The starting design is a 94-residue minibinder set against the Abnormal cell migration protein 18-like fibronectin type I domain-containing protein of Plectus sambesii. The structures and binding effects described here may be plausible, but all are computed and none is measured.

Target sequence: MHVYALVLLILTLPFAQTCKADGKTYKDGEEWEPNAQFVMNCTIDGKTGWHTNIVACLTETKKRVKVNETITEGESEYTCASGPTGGAYLKIKTKVAVDTTQG

Starting design: GRLRRAVRRLLRFASESGGDFEDAPPDGNHRLRRHFRTGRVLYELALNDDDELVMVARYYDNDDDDPDAPPSPRPFTDEELEQAAAAFLAAARQ

In silico complex, binder last:
């Protein structure tokens, strides 16, 4: 039924790589939170090696915002986006009108 | 008022920094820049022309081994947070 595992094993056997970040190592597909605002993962590419990527941002309550999504939480709109240089960023917009005479 | 509370809230969310604010050149909004643990996140905070407070957090992914990386930040004290918020608001009002 699923004989594809044999082919994949050939591609991963000799020199399995890990990602390095913050003095730690991470396996292919592993996720972590390097700080209060971002979720990273590790990907291993057989041609280019290991890569760390931002896959989501976090709100103040640690709710995930996927890259290219926008959600609202409380008074704030959170956008997790790709940046011009290929990284990701978290943008937070809070409506504050001058002294907020309108709610 | 509400603007000052929103500024404090966003700076507290960024809160692992006790570093100095850096002013950016004006581009129609004022910006502050904060350093976080090992310098991995750069924050910019601005008030835009639509009266929205905007914070952008950008992740630097290669600061672990940089000898010039800023030191790991610590949380603001409440007094430091209030002083940082006041400084931002004074700059934003021109």
């Amino acid at each position: 039924m699923h004989v594809y595992a044999l082919v994949l094993l050939i591609l991963t056997l000799p020199f399995a790589q890990t990602c390095k970040a913050d003095g730690k190592t991470y396996k292919d597909g592993e996720e972590w939170e390097p700080n209060a605002q971002f979720v990273m993962n590790c990907t291993i590419d057989g041609k280019t090696g290991w890569h760390t990527n931002i896959v989501a941002c976090l709100t103040e309550t640690k709710k995930r915002v996927k890259v290219n999504e926008t959600i609202t939480e409380g008074e704030s709109e959170y956008t997790c986006a790709s940046g011009p240089t290929g990284g990701a960023y978290l943008k937070i917009k809070t409506k504050v009108a001058v002294d907020t005479t309108q709610g | 008022g509400r603007l000052r509370r929103a500024v404090r809230r966003l700076l507290r969310f960024a809160s692992e920094s006790g570093g100095d604010f850096e002013d950016a050149p004006p581009d129609g909004n004022h910006r502050l820049r904060r350093h976080f643990r090992t310098g991995r996140v750069l924050y910019e905070l601005a008030l835009n022309d639509d009266d929205e407070l905007v914070m952008v957090a950008r992740y630097y992914d290669n600061d672990d081994d940089d000898p010039d990386a800023p030191p790991s930040p610590r949380p603001f004290t409440d007094e430091e947070l209030e002083q940082a918020a006041a400084a931002f608001l004074a700059a934003a009002r021109q």

The binder's third strand pairs with the target through backbone hydrogen bonds, from binder D51, L53, M55 and A57 to target V96, T94, I92 and L90 respectively. Further along that strand, Y59 rests against target P34, F38, M40 and I54.

On the binder's first helix, L3 meets target V96, L10 meets target I92, and F13 sits among target Q37, T59, E60, L90 and I92. From the second strand, V41 touches target N35 and F38, and Y43 hydrogen-bonds to target Q37. Salt bridges join binder R2, R9, R40 and D65 to target E75, E60, D22 and K20 respectively. Each mutant is compared with the parent sequence, meaning the best design so far.

The first mutant swaps R to Q at position 9 and L to P at position 10, and computed binding goes down sharply. In the parent, R9 reaches target E60, S76 and T94, while L10 covers target I92. The mutant cannot be placed reliably. Proline lacks the backbone NH that a helix needs, so a disrupted helix is a plausible cause.

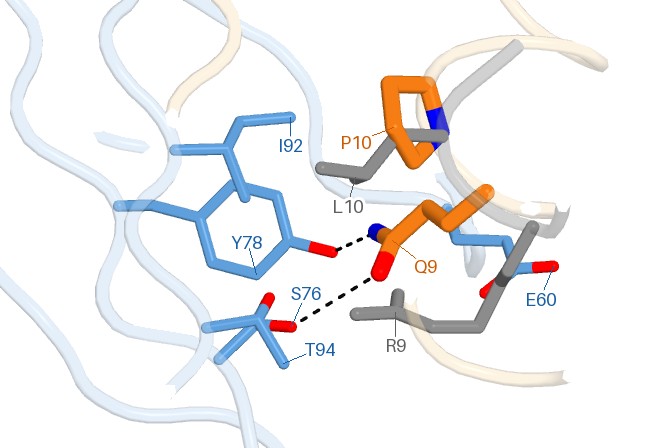
R to Q at position 9 and L to P at position 10 near target E60 and I92, with old side chains gray, new ones orange and target residues blue. The close-ups each come from a single predicted structure, whose polar contacts are dashed; some don't hold up in repeat predictions, and the text doesn't count them.

With R to N at position 9 and V to A at position 56, the design scores below the parent sequence. N9 only grazes target E60, losing the salt bridge, and A56 gives up valine's packing against target Y89 and K91. Binder V41 also loses target N35. Either shortened side chain could be responsible.

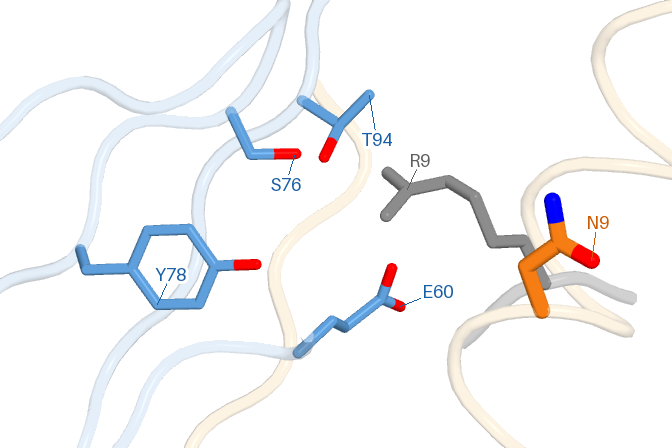
R to N at position 9, beside target E60, S76 and T94.

The next mutant combines V to T at position 7, D to G at position 51, Y to P at position 59 and D to R at position 61. It ranks better. P59 keeps target F38 and I54 but releases P34 and M40, and G51 keeps its backbone bond to target V96 without aspartate's packing on V98. Positions 7 and 61 have little or no contact before or after, and binder A57 loses target F38. These thinner contacts do not explain the gain. All four swaps pass into the parent sequence.

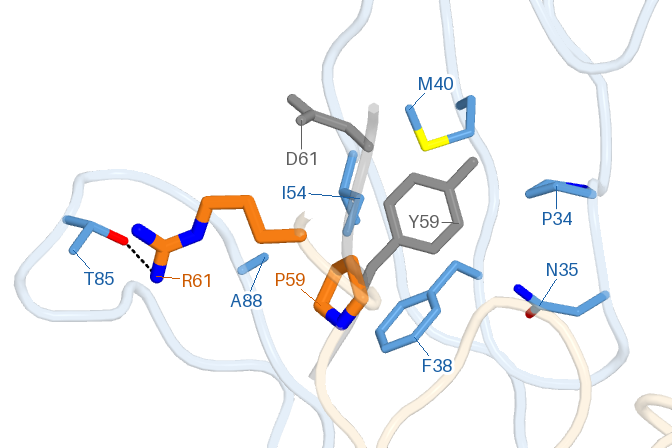
Y to P at position 59 and D to R at position 61, with target F38, I54 and T85.

Swapping L to R at position 3 and R to I at position 9 ranks far worse. No dependable pose emerges. One swap puts a charge where leucine lay against the nonpolar target V96, and the other removes the charge that paired with target E60.

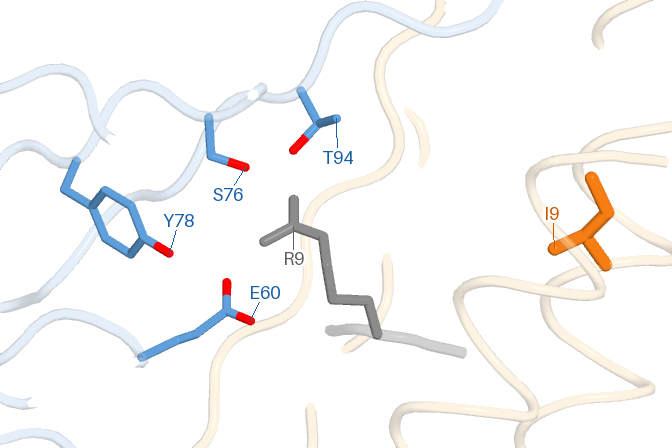
R to I at position 9, overlaid on the parent's pose near target E60 and S76.

Computed binding goes down with L to M at position 10 and R to T at position 61. Methionine still lies against target I92, and T61 loses only a glancing contact with target T85. The contacts offer little explanation, though the more flexible methionine may fit less snugly than leucine.

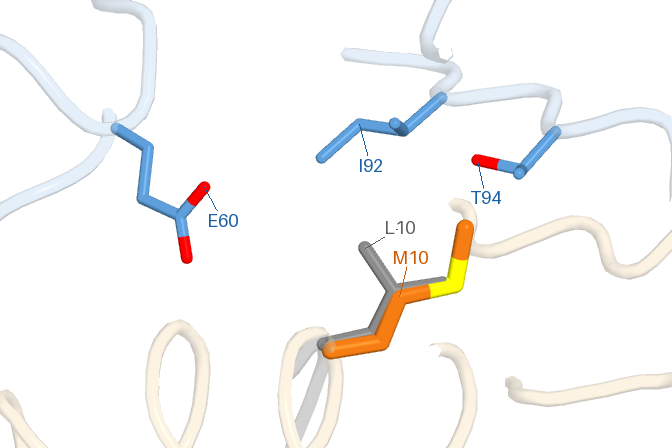
L to M at position 10, beside target E60, I92 and T94.

A mutant carrying L to G at position 3, A to G at position 6, F to N at position 13 and R to E at position 40 scores far below the parent. Its placement is uncertain, and several causes are possible. Glycines tend to loosen a helix, asparagine cannot match the ring's surface against target L90 and I92, and glutamate would repel target D22, which arginine attracted.

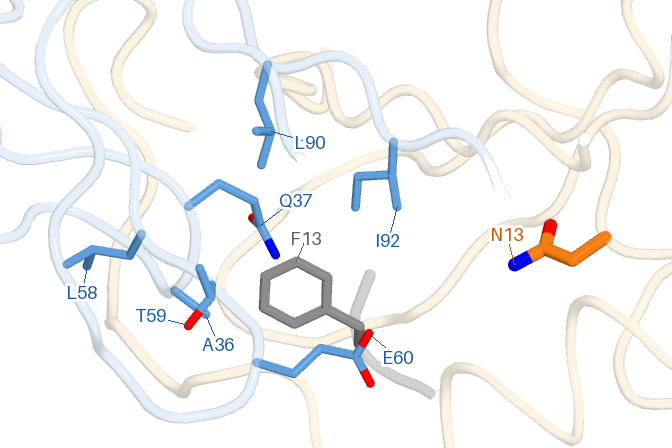
F to N at position 13, overlaid on the parent's pose among target Q37, L90 and I92.

R to Y at position 2, together with R to H at position 9, sends computed binding steeply down. In the parent, these arginines lie against target V96 and E60 respectively. Losing positive charge near the target's acidic E60 and E75 may matter, but there is no trustworthy pose to check this against.

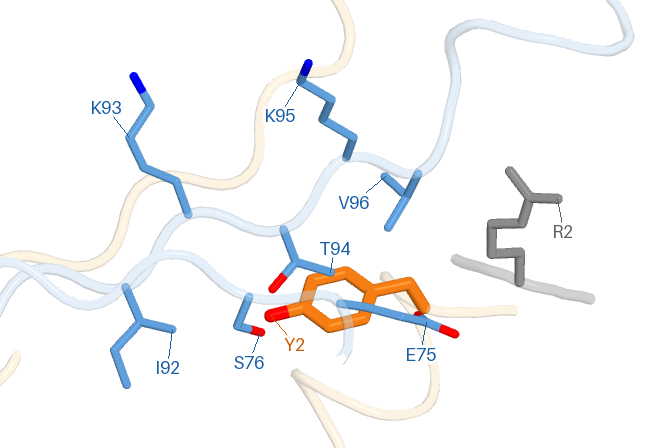
R to Y at position 2, overlaid on the parent's pose near target E75 and V96.

Pairing R to Q at position 9 with A to E at position 57 ranks far worse. The mutant finds no settled position. Besides removing the salt bridge to target E60, it puts a larger, charged residue where the binder's backbone bonds to target L90. That largely nonpolar neighborhood probably suits a carboxylate poorly.

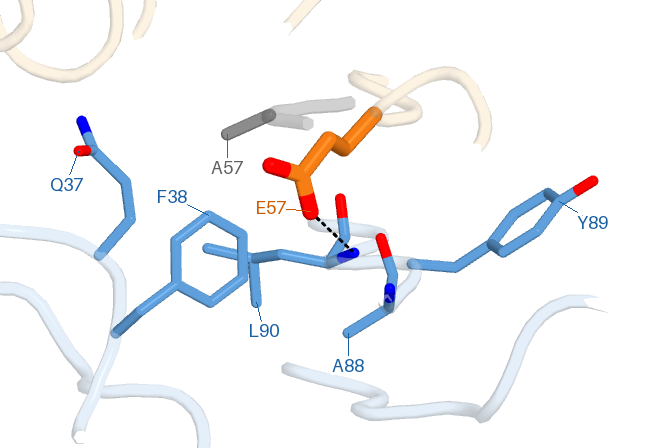
A to E at position 57, near target Q37, F38 and L90.

With F to K at position 13 and L to I at position 53, the design scores far below the parent sequence. K13 hydrogen-bonds to the backbone of target A36, L58 and T59, but of the ring's broad packing only the contact with target I92 survives. I53 keeps the backbone bond to target T94, and binder R2 gains a salt bridge to target E75. The new polar contacts seem a poor substitute for the ring.

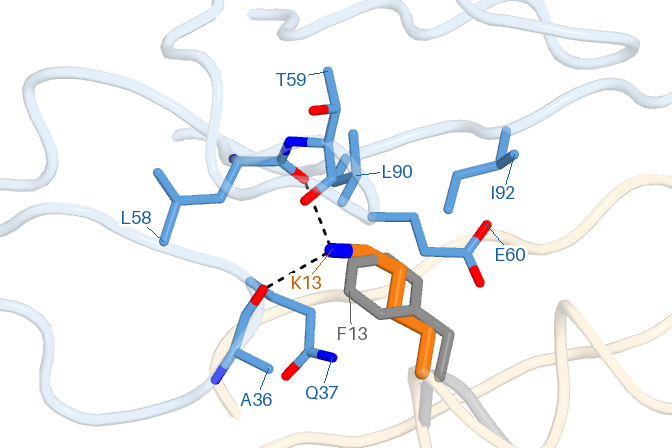
F to K at position 13, among target A36, L58, T59 and I92.

F to H at position 13 and A to I at position 57 together rank worse. Histidine bonds to the backbone of target L58 but packs only against target E60. I57 adds contact with target Q37 and L90, while binder Y43 loses target Q37 and binder V41 loses target N35. Both the smaller, more polar ring and crowding by isoleucine could contribute.

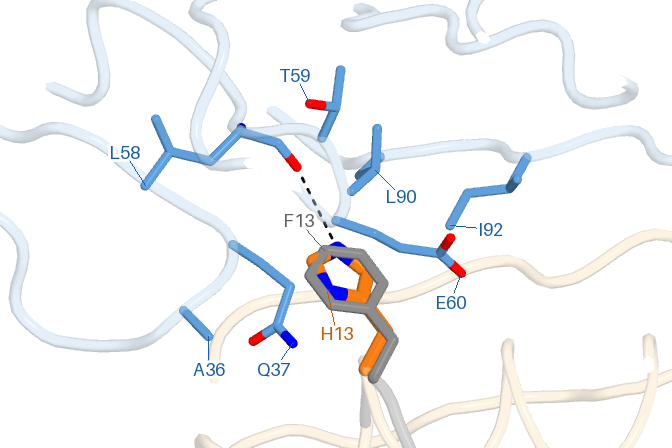
F to H at position 13, among target Q37, L58 and E60.

Another mutant swaps E to I at position 16, L to R at position 47, D to A at position 50 and M to D at position 55. Computed binding goes down heavily, and no reliable pose remains. The first three positions have little or no target contact in the parent, whereas M55 pairs with the backbone of target I92. Aspartate is a poor strand former and may unsettle that pairing, though R47 could also disturb the fold.

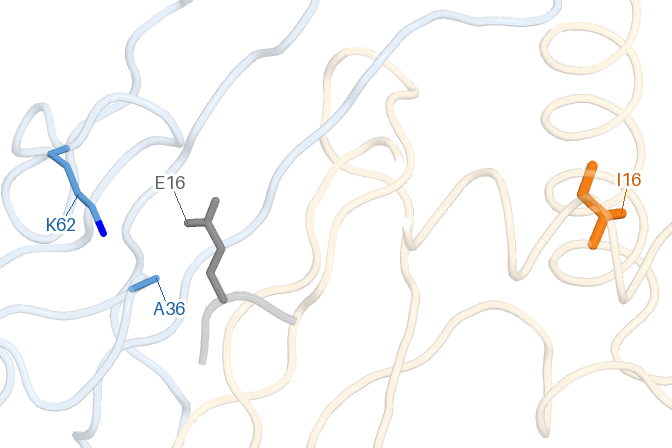
E to I at position 16, overlaid on the parent's pose near target A36 and K62.

The combination of R to Y at position 2, L to Q at position 10, R to K at position 40 and E to D at position 52 scores below the parent. Y2 adds hydrogen bonds to target E75 and K95, and K40 keeps the bridge to target D22. However, polar Q10 now lies on target I92, the shorter D52 loses the salt bridge to target K93, and binder G51 loses its bond to target V96. These costs appear to outweigh the additions.

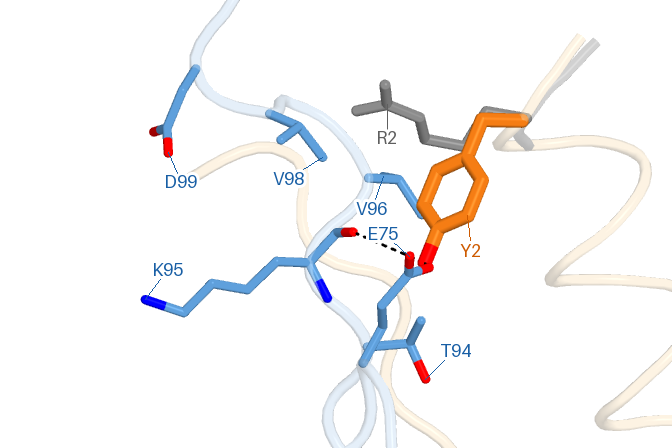
R to Y at position 2, beside target E75, K95 and V96.

Swapping R to F at position 9, F to D at position 13, R to K at position 40 and R to Q at position 61 ranks worse. The binder adopts a different pose, in which F9 takes over much of the old F13 site, against target A36, Q37, T59, E60 and I92. D13 moves to target N35 and A36, and neither K40 nor Q61 holds a lasting contact. The arrival of another phenylalanine in this site suggests that it favors a nonpolar ring.

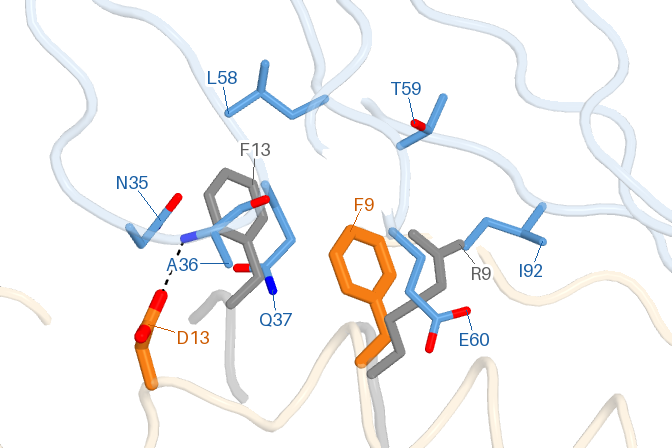
R to F at position 9 and F to D at position 13 near target N35, Q37 and I92, with the parent overlaid on the new pose.

With R to N at position 9 and E to F at position 16, computed binding goes up. Neither new side chain touches the target steadily, so the links from position 9 to target E60 and S76 disappear. Binder R2 gains a salt bridge to target E75 as binder E52 loses one to target K93, leaving no clear reason for the improvement. N9 also appeared in a lower-ranked mutant, so its effect may depend on its companions, but arginine is evidently dispensable here. Both swaps join the parent sequence.

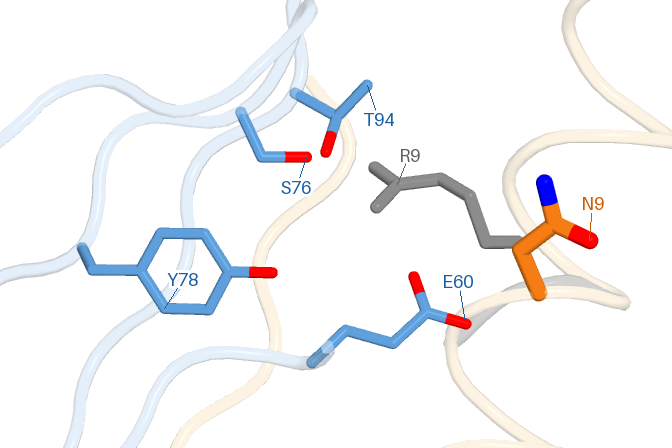
R to N at position 9, with target E60, S76, Y78 and T94.

E to V at position 22 and D to A at position 23 leave the ranking essentially unchanged. Both loop positions lack steady target contact before and after, which fits the result, although binder R2 loses its bridge to target E75. The swaps are not kept.

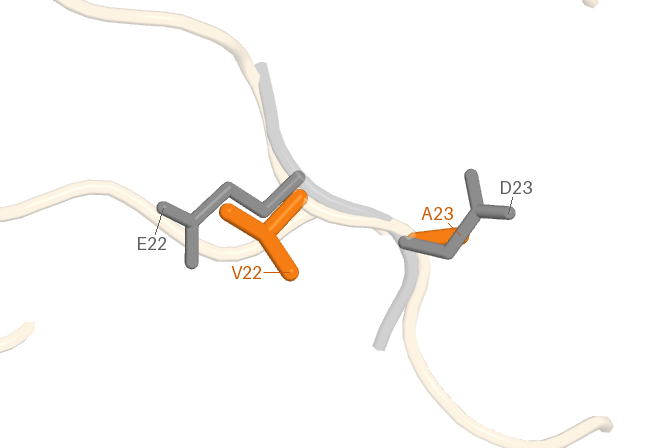
E to V at position 22 and D to A at position 23, with no target residue close enough to draw.

A mutant with L to I at position 3, F to Y at position 13, L to M at position 53 and R to E at position 61 ranks far worse. I3 still meets target V96, M53 keeps its bond to target T94 and adds packing on V96, and position 61 remains free. Y13 retains most of the ring's contacts and bonds to the backbone of target A36 and L58. Accommodating its hydroxyl may be costly, but the contacts do not account for so large a drop.

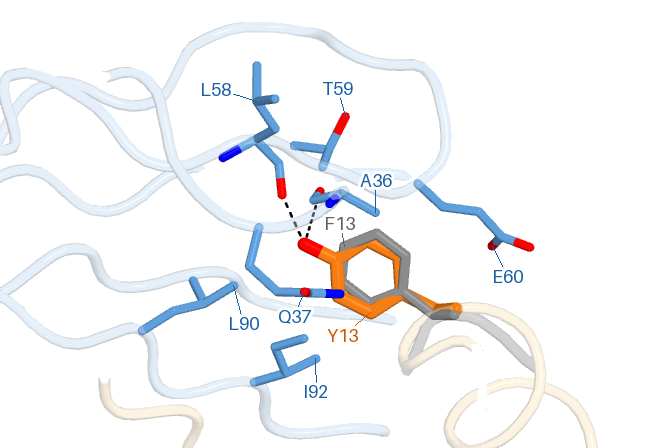
F to Y at position 13, among target A36, Q37, L58 and I92.

Swapping R to I at position 40, D to T at position 50, E to H at position 52 and V to A at position 54 puts the design far below the parent sequence. I40 cannot form the salt bridge to target D22, and A54 touches target K93 where valine touched K91. T50 and H52 only brush the target, and binder L3 loses target V96. The missing charge pair and reduced nonpolar packing are both plausible causes.

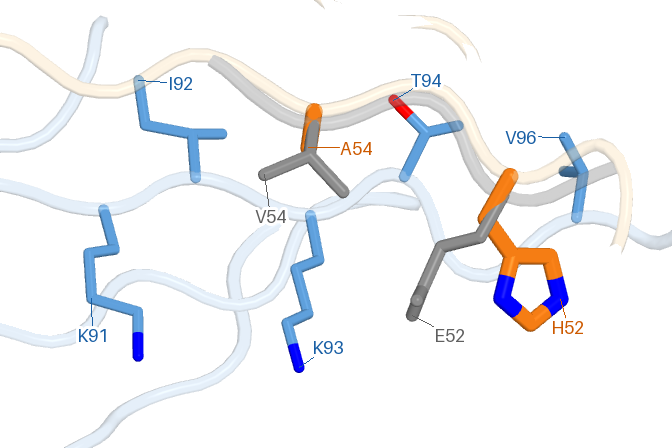
E to H at position 52 and V to A at position 54, beside target K91, K93 and T94.

Together, L to A at position 3, L to S at position 10, Y to M at position 43 and D to S at position 50 drive computed binding sharply down. The mutant has no convincing placement. It shortens the helix side chains that covered target V96 and I92 and removes the tyrosine that bonded to target Q37, so several supports probably go at once.

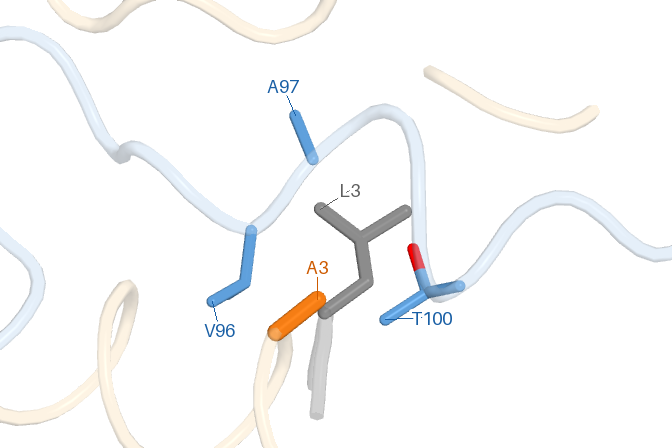
L to A at position 3, near target V96, A97 and T100.

The best design overall carries V to T at position 7, R to N at position 9, E to F at position 16, D to G at position 51, Y to P at position 59 and D to R at position 61. It ranks far better than the start, and its interface is predicted with confidence.

Final design: GRLRRATRNLLRFASFSGGDFEDAPPDGNHRLRRHFRTGRVLYELALNDDGELVMVARPYRNDDDDPDAPPSPRPFTDEELEQAAAAFLAAARQ

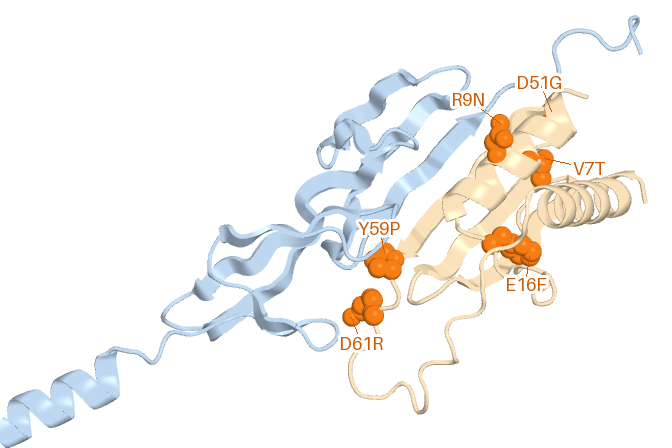
The final complex, with the target pale blue, the binder pale orange and side chains that differ from the start as orange spheres.

Against this target, the predictions favor a paired strand supported by a helix with a nonpolar face. Binder L53, M55 and A57 bond to the backbone of target T94, I92 and L90, while binder V54, V56 and R58 cover target Y89 and K91. A compact proline at binder position 59 suffices against target F38 and I54. On the helix, the favored residues are leucines at positions 3 and 10, facing target V96 and I92, and phenylalanine at position 13, in the site lined by target Q37, T59, E60, L90 and I92. The best design also keeps binder V41 against target N35 and F38, binder Y43 bonded to target Q37, and arginines at positions 2 and 40 opposite target E75 and D22. It does without a salt bridge from position 9.

The predictions disfavor polar or charged replacements at positions 10 and 13, proline or glycine in the first helix, acids at positions 55 and 57, and trimming the leucines and valines that touch the target. Extra hydrogen bonds do not appear to repay lost packing. Every mutant carries more than one swap, so each of these preferences is an inference from combinations.